Interviewer: A tryptophan sits in a loop near the tail of our target, the Thoeris protein ThsB TIR-like domain-containing protein from unclassified Candidatus Margulisiibacteriota.

Target sequence: MKNKTLYCSYYYKHRSEYDNITKIYAGTGSLSIQNKDFCEDNPRKLLTQMQLEIQNYMNPADTLVMLIEDDTHNKGLAQFMINYAAQKDKEVVAIFLPGKALCKIPPALIDLNFKRYKKLSLIKYDDESIIDSLNGIYSWDD

Starting nanobody, numbered sequentially: QVQLQESGGGLVQAGGSLRLSCAASGSTRHVYFLGWYRQAPGKQREFVAISAFESYQYAGSVKGRFTISRDNAKNTVYLQMNSLEPEDTAVYYCNVMKHFKSYWGQGTQVTVSA

Computed backbone of the complex, before any changes:
């Protein structure tokens, strides 16, 4: 678990949260790719081209890390990434950004939970939860 | 370990109401998802309602008729079902998710007669 490769999906405005995740995650071989160029509103790329590029970047990764914000539930590329990661038996870690407790949950995550996908974790943005999810360690003691 | 016990199912005439309860016990700290799913005979299971953090989400087929609520002091989630239709007939399952683990109840039968 400590030496897994991450594909991190986030908008550029959340770069500081991404940077903190990389510091918290002490593993080697982390590969994180900003998805600002894969937004659905990117005027320079077709949707099918963006999907193929996402697949190529995600294929070597062990884990999709997705930072959830206000409109993530409406983004088709977010749903595509989640479903593709699960199809390829990758870990899916969805992190709700600070102040985003009112965000709707992306439909693909709801569907994965219903299908009992074992490698799914939804957490809020805090260091303990991030460490536990990325290292596959969690404490349930009360 | 989280243990879930659903209750409140039964037989009701169309247009009627039921309130489902799901009591959670055991290690309930860091519970982020609480929700209801259902499965009709011969159908795939479908999402009904989810409470996550401060957000509530509903399937389109039940929006406006069903209301999920949560009592954190009792570790209990409720599903108030109003204006029931025969199409709502299903086994209703409570679900709780923690880090990389998902817990399911045994289900409670809801039958809506015409």
């Amino acid at each position: 678990m400590k030496n897994k490769t991450l594909y991190c999906s986030y908008y550029y405005k959340h770069r500081s949260e991404y940077d903190n995740i990389t510091k918290i995650y002490a593993g080697t071989g982390s590969l994180s790719i900003q998805n600002k160029d894969f937004c659905e509103d990117n005027p320079r790329k077709l949707l099918t081209q963006m999907q193929l590029e996402i697949q190529n970047y995600m294929n070597p990764a062990d884990t999709l890390v997705m930072l959830i914000e206000d409109d993530t539930h409406n983004k088709g590329l977010a749903q595509f990434m989640i479903n593709y990661a699960a199809q390829k038996d990758k870990e899916v870690v969805a992190i709700f950004l600070p102040g985003k407790a009112l965000c709707k949950i992306p439909p693909a995550l709801i569907d994965l939970n219903f299908k009992r996908y074992k490698k799914l974790s939804l957490i809020k943005y805090d260091d303990e939860s991030i460490i536990d999810s990325l290292n596959g360690i969690y404490s349930w003691d009360d | 370990q989280v243990q879930l016990q659903e209750s409140g199912g039964g037989l009701v005439q169309a247009g009627g109401s039921l309130r489902l309860s799901c009591a959670a016990s055991g290690s309930t700290r860091h519970v982020y998802f609480l929700g209801w799913y259902r499965q009709a005979p011969g159908k795939q299971r479908e999402f009904v309602a989810i409470s996550a953090f401060e957000s509530y989400q509903y399937a389109g087929s039940v929006k406006g008729r069903f209301t999920i609520s949560r009592d954190n002091a009792k570790n209990t989630v409720y599903l108030q079902m109003n204006s029931l239709e025969p199409e709502d007939t299903a086994v209703y399952y409570c679900n709780v998710m923690k880090h990389f683990k998902s817990y399911w109840g045994q289900g409670t039968q809801v039958t809506v007669s015409a």

Designer: That is target W140, initially against binder K98 and H99. Every structure and outcome here is computed, and none is measured.

Interviewer: Take F to Y at position 33, F to R at position 53 and F to I at position 100. Which binds more tightly, this variant or the start?

Designer: The start, as predicted. These rings, one per CDR, originally touch target I105, F96 and L120 respectively. The variant has no reliable pose, so the cause is unclear.

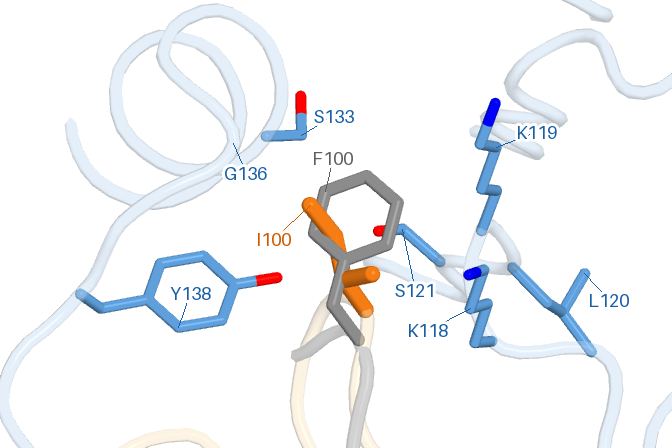
F to I at position 100 near target L120 and S121, with old side chains gray, new ones orange and target residues blue. Here and below, any dashes link polar atoms that lie close in one sampled model; the text goes by what most predictions agree on, which may be fewer bonds.

Interviewer: What do F to R at position 33, K to Y at position 98 and F to L at position 100 do to affinity?

Designer: They reduce predicted affinity, leaving the pose uncertain. Arginine may suit nonpolar target I105 and L122 poorly.

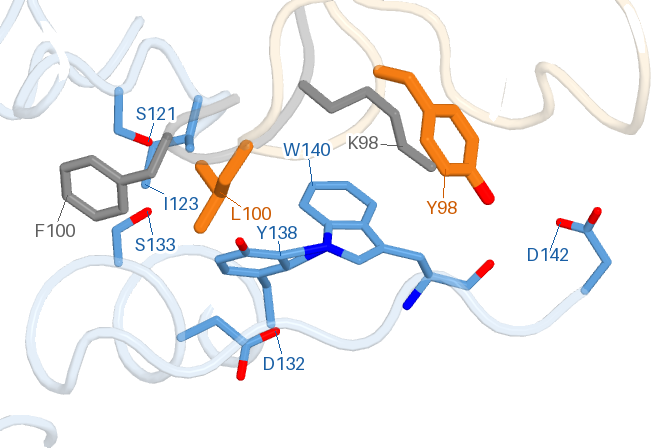
F to L at position 100 and K to Y at position 98, overlaid on the earlier pose near target S121 and W140.

Interviewer: Is binding worse after Y to V at position 32, F to Y at position 33 and F to T at position 100?

Designer: No, it is modelled as similar. Binder V32 trades target I123 for L122, and Y33 hydrogen-bonds to target N113, perhaps offsetting T100's scant contact.

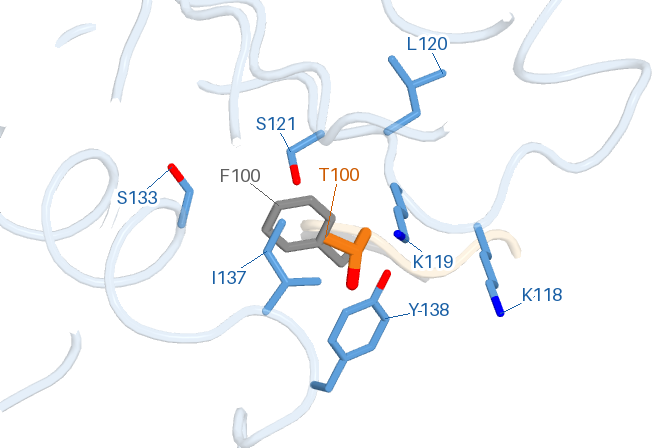
F to T at position 100 near target L120 and S121.

Interviewer: How do T to L at position 28, E to Q at position 54 and N to S at position 95 compare with the running best?

Designer: The predictions look equivalent. Binder L28 reaches target W140 and Q54 bonds backbone to backbone with target A101, but S95 loses the hydrogen bond to target N113.

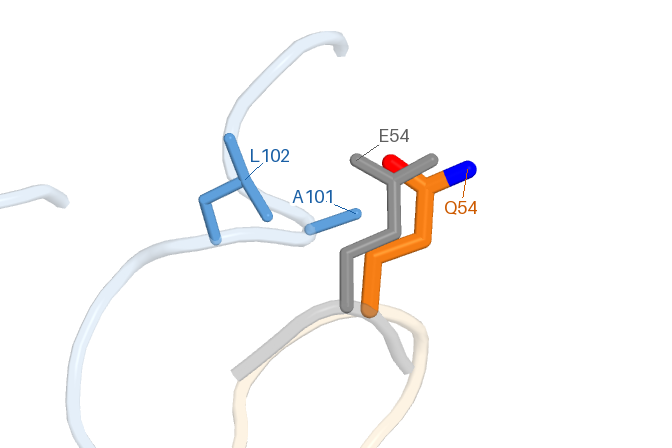
E to Q at position 54 near target A101 and L102.

Interviewer: What follows from R to N at position 29, S to R at position 55 and N to Q at position 95?

Designer: Lower predicted affinity. Binder S55 and N95 originally hydrogen-bond to target C103's backbone and N113. Longer side chains might fit poorly, but no dependable pose shows it.

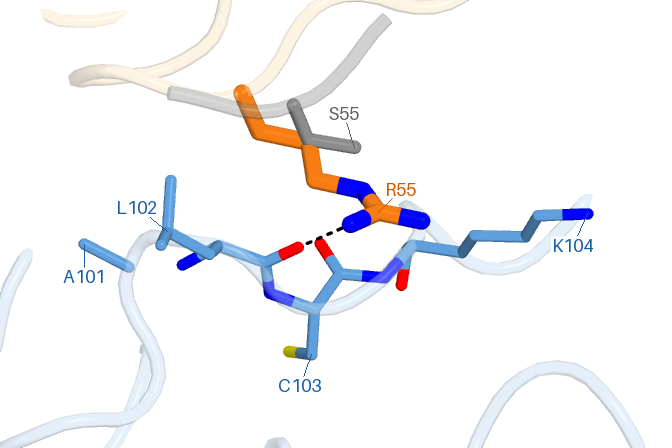
S to R at position 55 near target L102 and C103.

Interviewer: Do R to Q at position 29, E to W at position 54 and S to R at position 102 weaken binding?

Designer: No, computed binding holds level. Binder R102 keeps the bond to target N113 and reaches the Y117 and L120 backbone. But the pose shifts, costing binder F100 contacts, while Q29 and W54 touch little.

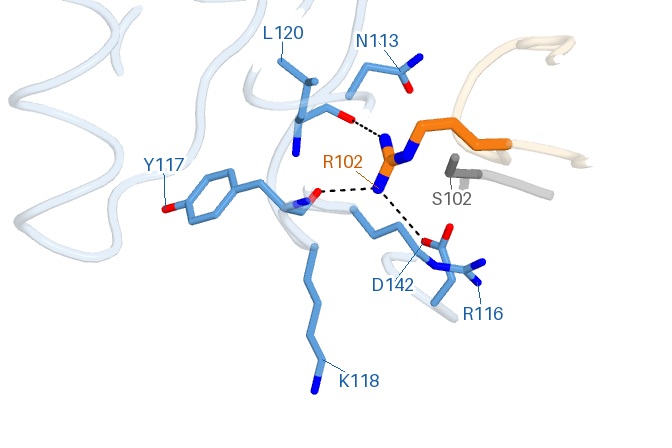
S to R at position 102 near target N113, Y117 and L120.

Interviewer: Which binds more tightly, the running best or H to N at position 99 alone?

Designer: Neither, in the model. The smaller CDR3 residue gives up packing against target I123, Y138 and W140, suggesting the histidine is dispensable.

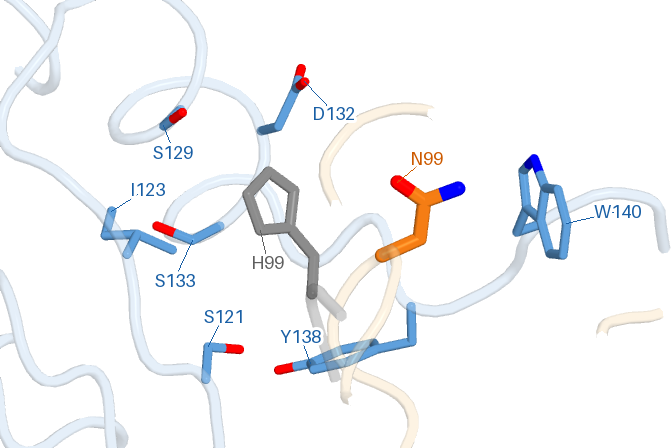
H to N at position 99 near target I123, Y138 and W140.

Interviewer: What about H to K at position 30, H to N at position 99 and K to M at position 101?

Designer: Predicted affinity rises, making this the running best. Binder K30 forms a salt bridge with target E128, and uncharged M101 settles against target Y138 and S139. N99 alone is neutral, so the gain probably needs at least one of the others.

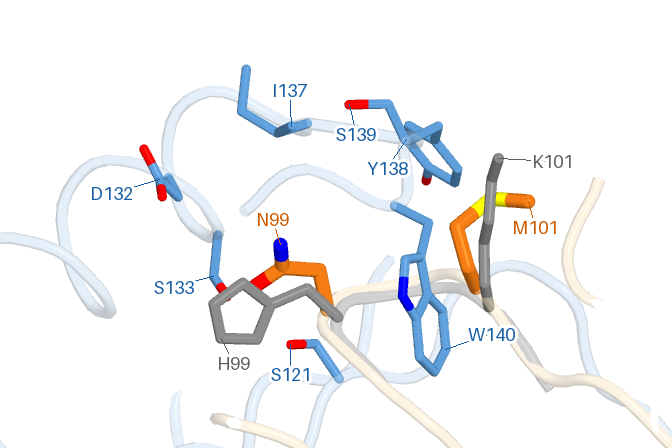
H to N at position 99 and K to M at position 101 near target Y138 and S139.

Interviewer: Is binding worse with F to W at position 100, S to G at position 102 and Y to R at position 103?

Designer: Yes, predicted binding falls. Binder W100 and R103 keep their predecessors' partners, but glycine has no hydroxyl to bond with target N113, a possible cause.

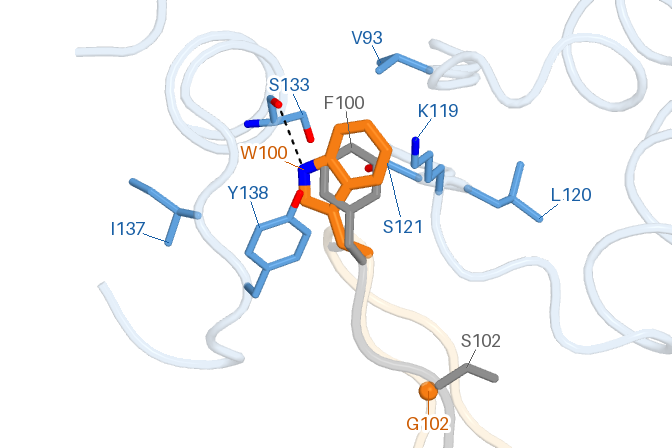
F to W at position 100 and S to G at position 102 near target L120 and Y138.

Interviewer: Compare V to N at position 31 with the running best.

Designer: The variant is predicted to bind more tightly and is carried forward. This CDR1 residue leaves target W140 and merely grazes K124. The benefit may be indirect, as binder F33 gains target F96 and binder M97 gains target L122.

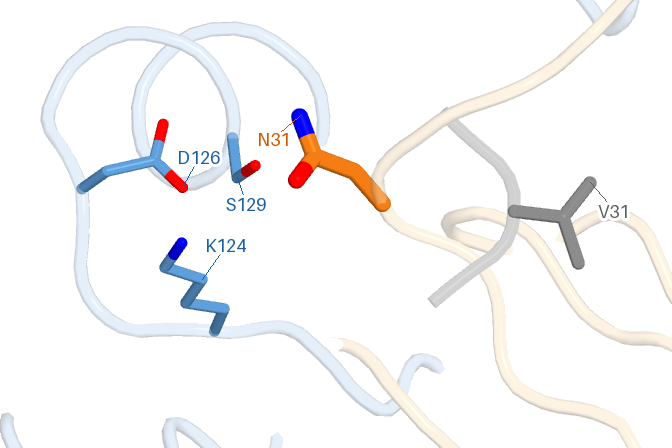
V to N at position 31 near target K124, with the old binder overlaid on the new pose.

Interviewer: What do S to F at position 55, N to Y at position 95 and N to R at position 99 do?

Designer: They sharply reduce predicted affinity, despite binder R99's salt bridges to target D132 and D142. The old residues' hydrogen bonds to target A101, N113, S121 and S133 disappear, and extra bulk apparently cannot replace them.

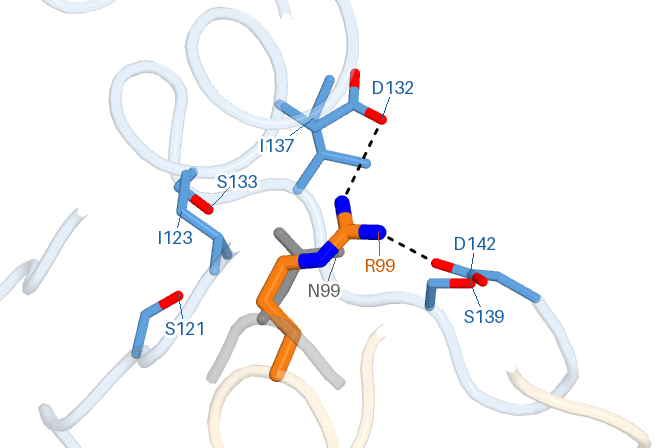
N to R at position 99 near target D132 and D142.

Interviewer: Do F to Y at position 33, F to Y at position 100 and Y to H at position 103 hurt?

Designer: Yes, predicted binding is far worse. Binder F33 and F100 have nonpolar neighbours, including target L122 and V93, where hydroxyls could be costly. Without a trustworthy pose, that remains a guess.

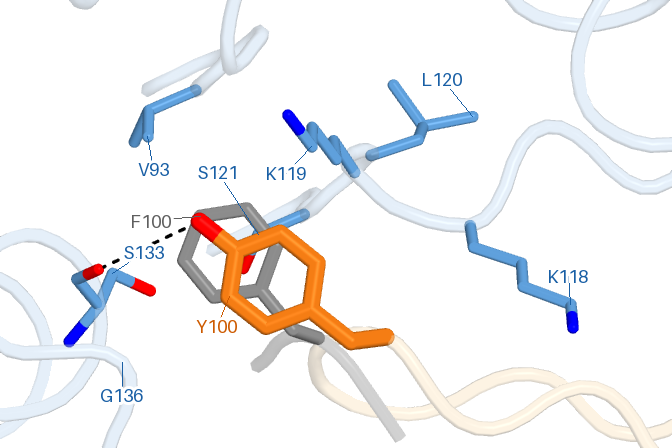
F to Y at position 100 near target V93 and L120.

Interviewer: Which is tighter, the running best or Y to S at position 32, A to W at position 52 and S to N at position 55?

Designer: The variant, by prediction, so it takes over. In CDR2, W52 spreads across target F96, C103, K104 and I105, where alanine touches only L102. Binder N55 bonds to target K100's backbone instead of A101's, while S32 largely releases target W140. Binder N99 also gains a backbone bond with target L122, so credit cannot be divided.

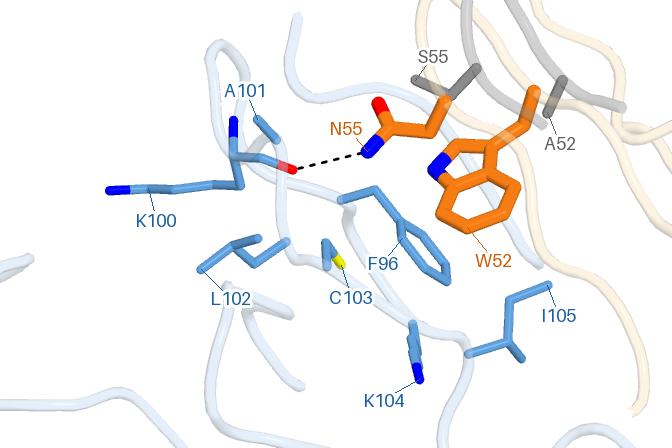
A to W at position 52 and S to N at position 55 near target F96, K100 and I105.

Interviewer: What comes of F to V at position 33, N to M at position 55 and M to I at position 101?

Designer: A steep predicted drop, with no credible pose. Valine may underfill the space by target F96 and L122, and methionine's side chain cannot donate a hydrogen bond to target K100.

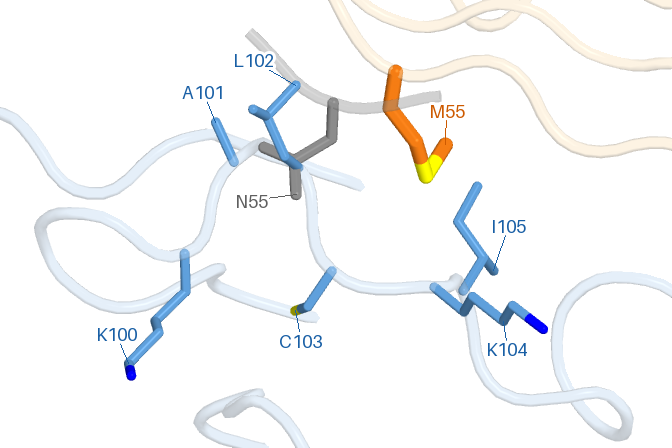
N to M at position 55 near target K100.

Interviewer: Is binding worse after S to N at position 27, F to Y at position 33 and Y to R at position 103?

Designer: Yes, far worse in the model. Binder Y33 touches target I105 instead of F96, L122 and I123, while N27 and R103 stay by target W140. Tyrosine is tolerated in an earlier variant, so any penalty seems to depend on context.

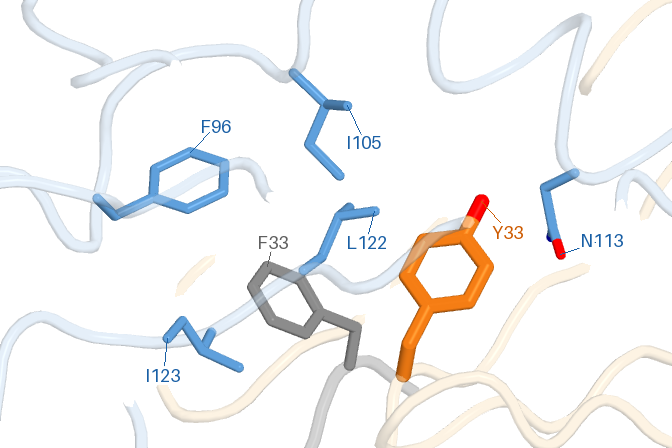
F to Y at position 33 near target F96, I105 and L122.

Interviewer: Set T to Q at position 28, N to G at position 31 and K to T at position 98 against the running best.

Designer: The running best is predicted to be much tighter. Binder Q28 has no steady partner and G31 only brushes target K124. Short T98 loses target W140, as do binder V2 and V96, which may explain the drop.

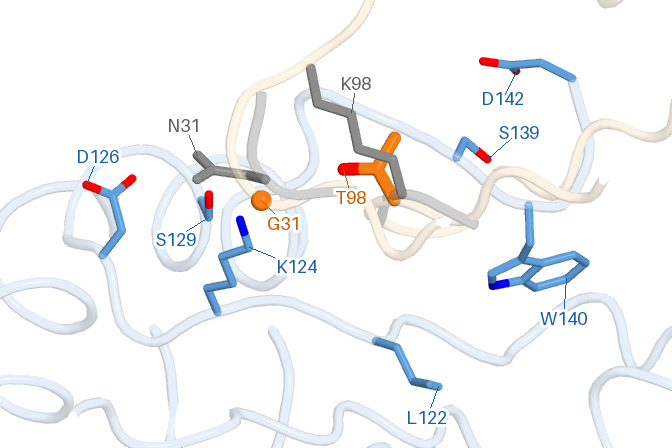
K to T at position 98 and N to G at position 31 near target K124 and W140.

Interviewer: What does N to W at position 31 do alone?

Designer: It lowers predicted affinity. The ring scarcely meets target K124, and binder N99 loses its hydrogen bonds to target S121 and L122, suggesting that bulk in CDR1 disturbs CDR3.

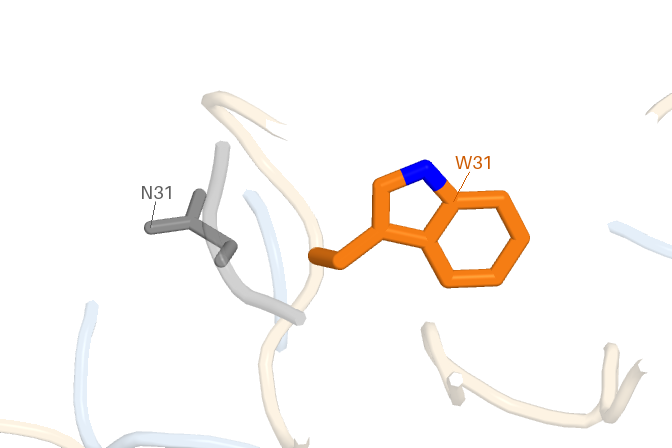
N to W at position 31, with the old binder overlaid on the new pose and no target residue close enough to draw.

Interviewer: Do T to W at position 28, W to L at position 52 and Q to E at position 57 weaken binding?

Designer: Yes, as modelled. Binder W28 finds no lasting partner and E57 keeps the bond to target I105's backbone. The smaller L52 gains target L122 but loses C103 and K104, plausibly the cost.

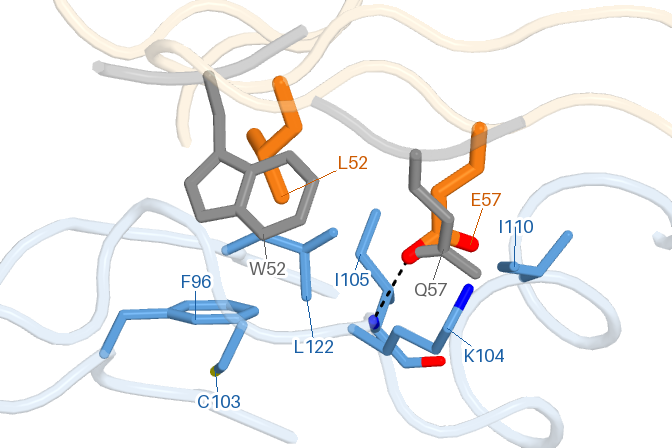
W to L at position 52 and Q to E at position 57 near target C103, K104 and I105.

Interviewer: Which design comes out best overall?

Designer: The one carrying K30, N31, S32, W52, N55, N99 and M101, with a confidently modelled interface and far better predicted binding than the start.

Final sequence: QVQLQESGGGLVQAGGSLRLSCAASGSTRKNSFLGWYRQAPGKQREFVAISWFENYQYAGSVKGRFTISRDNAKNTVYLQMNSLEPEDTAVYYCNVMKNFMSYWGQGTQVTVSA

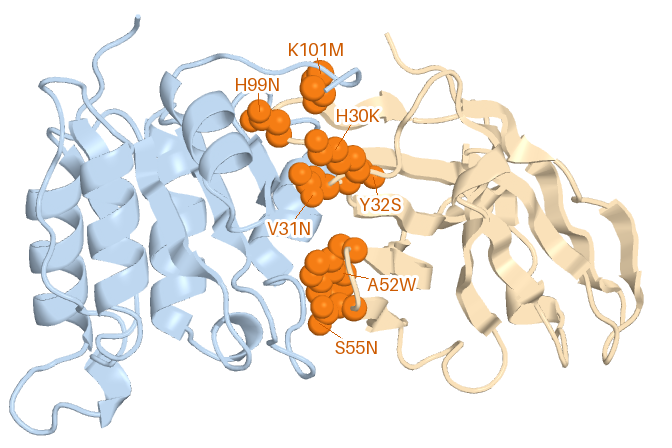
The final complex, target pale blue and binder pale orange, with changed side chains as orange spheres.

Interviewer: What does this target want from a binder?

Designer: The predictions favor aromatic cover: binder F33 and W52 around target F96, and F100 against target L120 and Y138. They favor long side chains, binder K98 and M101, beside target W140. Compact polar residues supply the hydrogen bonds: binder N95 and S102 to target N113, N99 to target S121 and S133, and N55 to target K100's backbone.

At binder position 31, asparagine beats valine and tryptophan, the firmest lesson because those changes stand alone. Grouped changes suggest avoiding replacement of F33, shrinkage at positions 52 and 98, and bulk in place of the small hydrogen-bonding residues at 55, 95 and 99.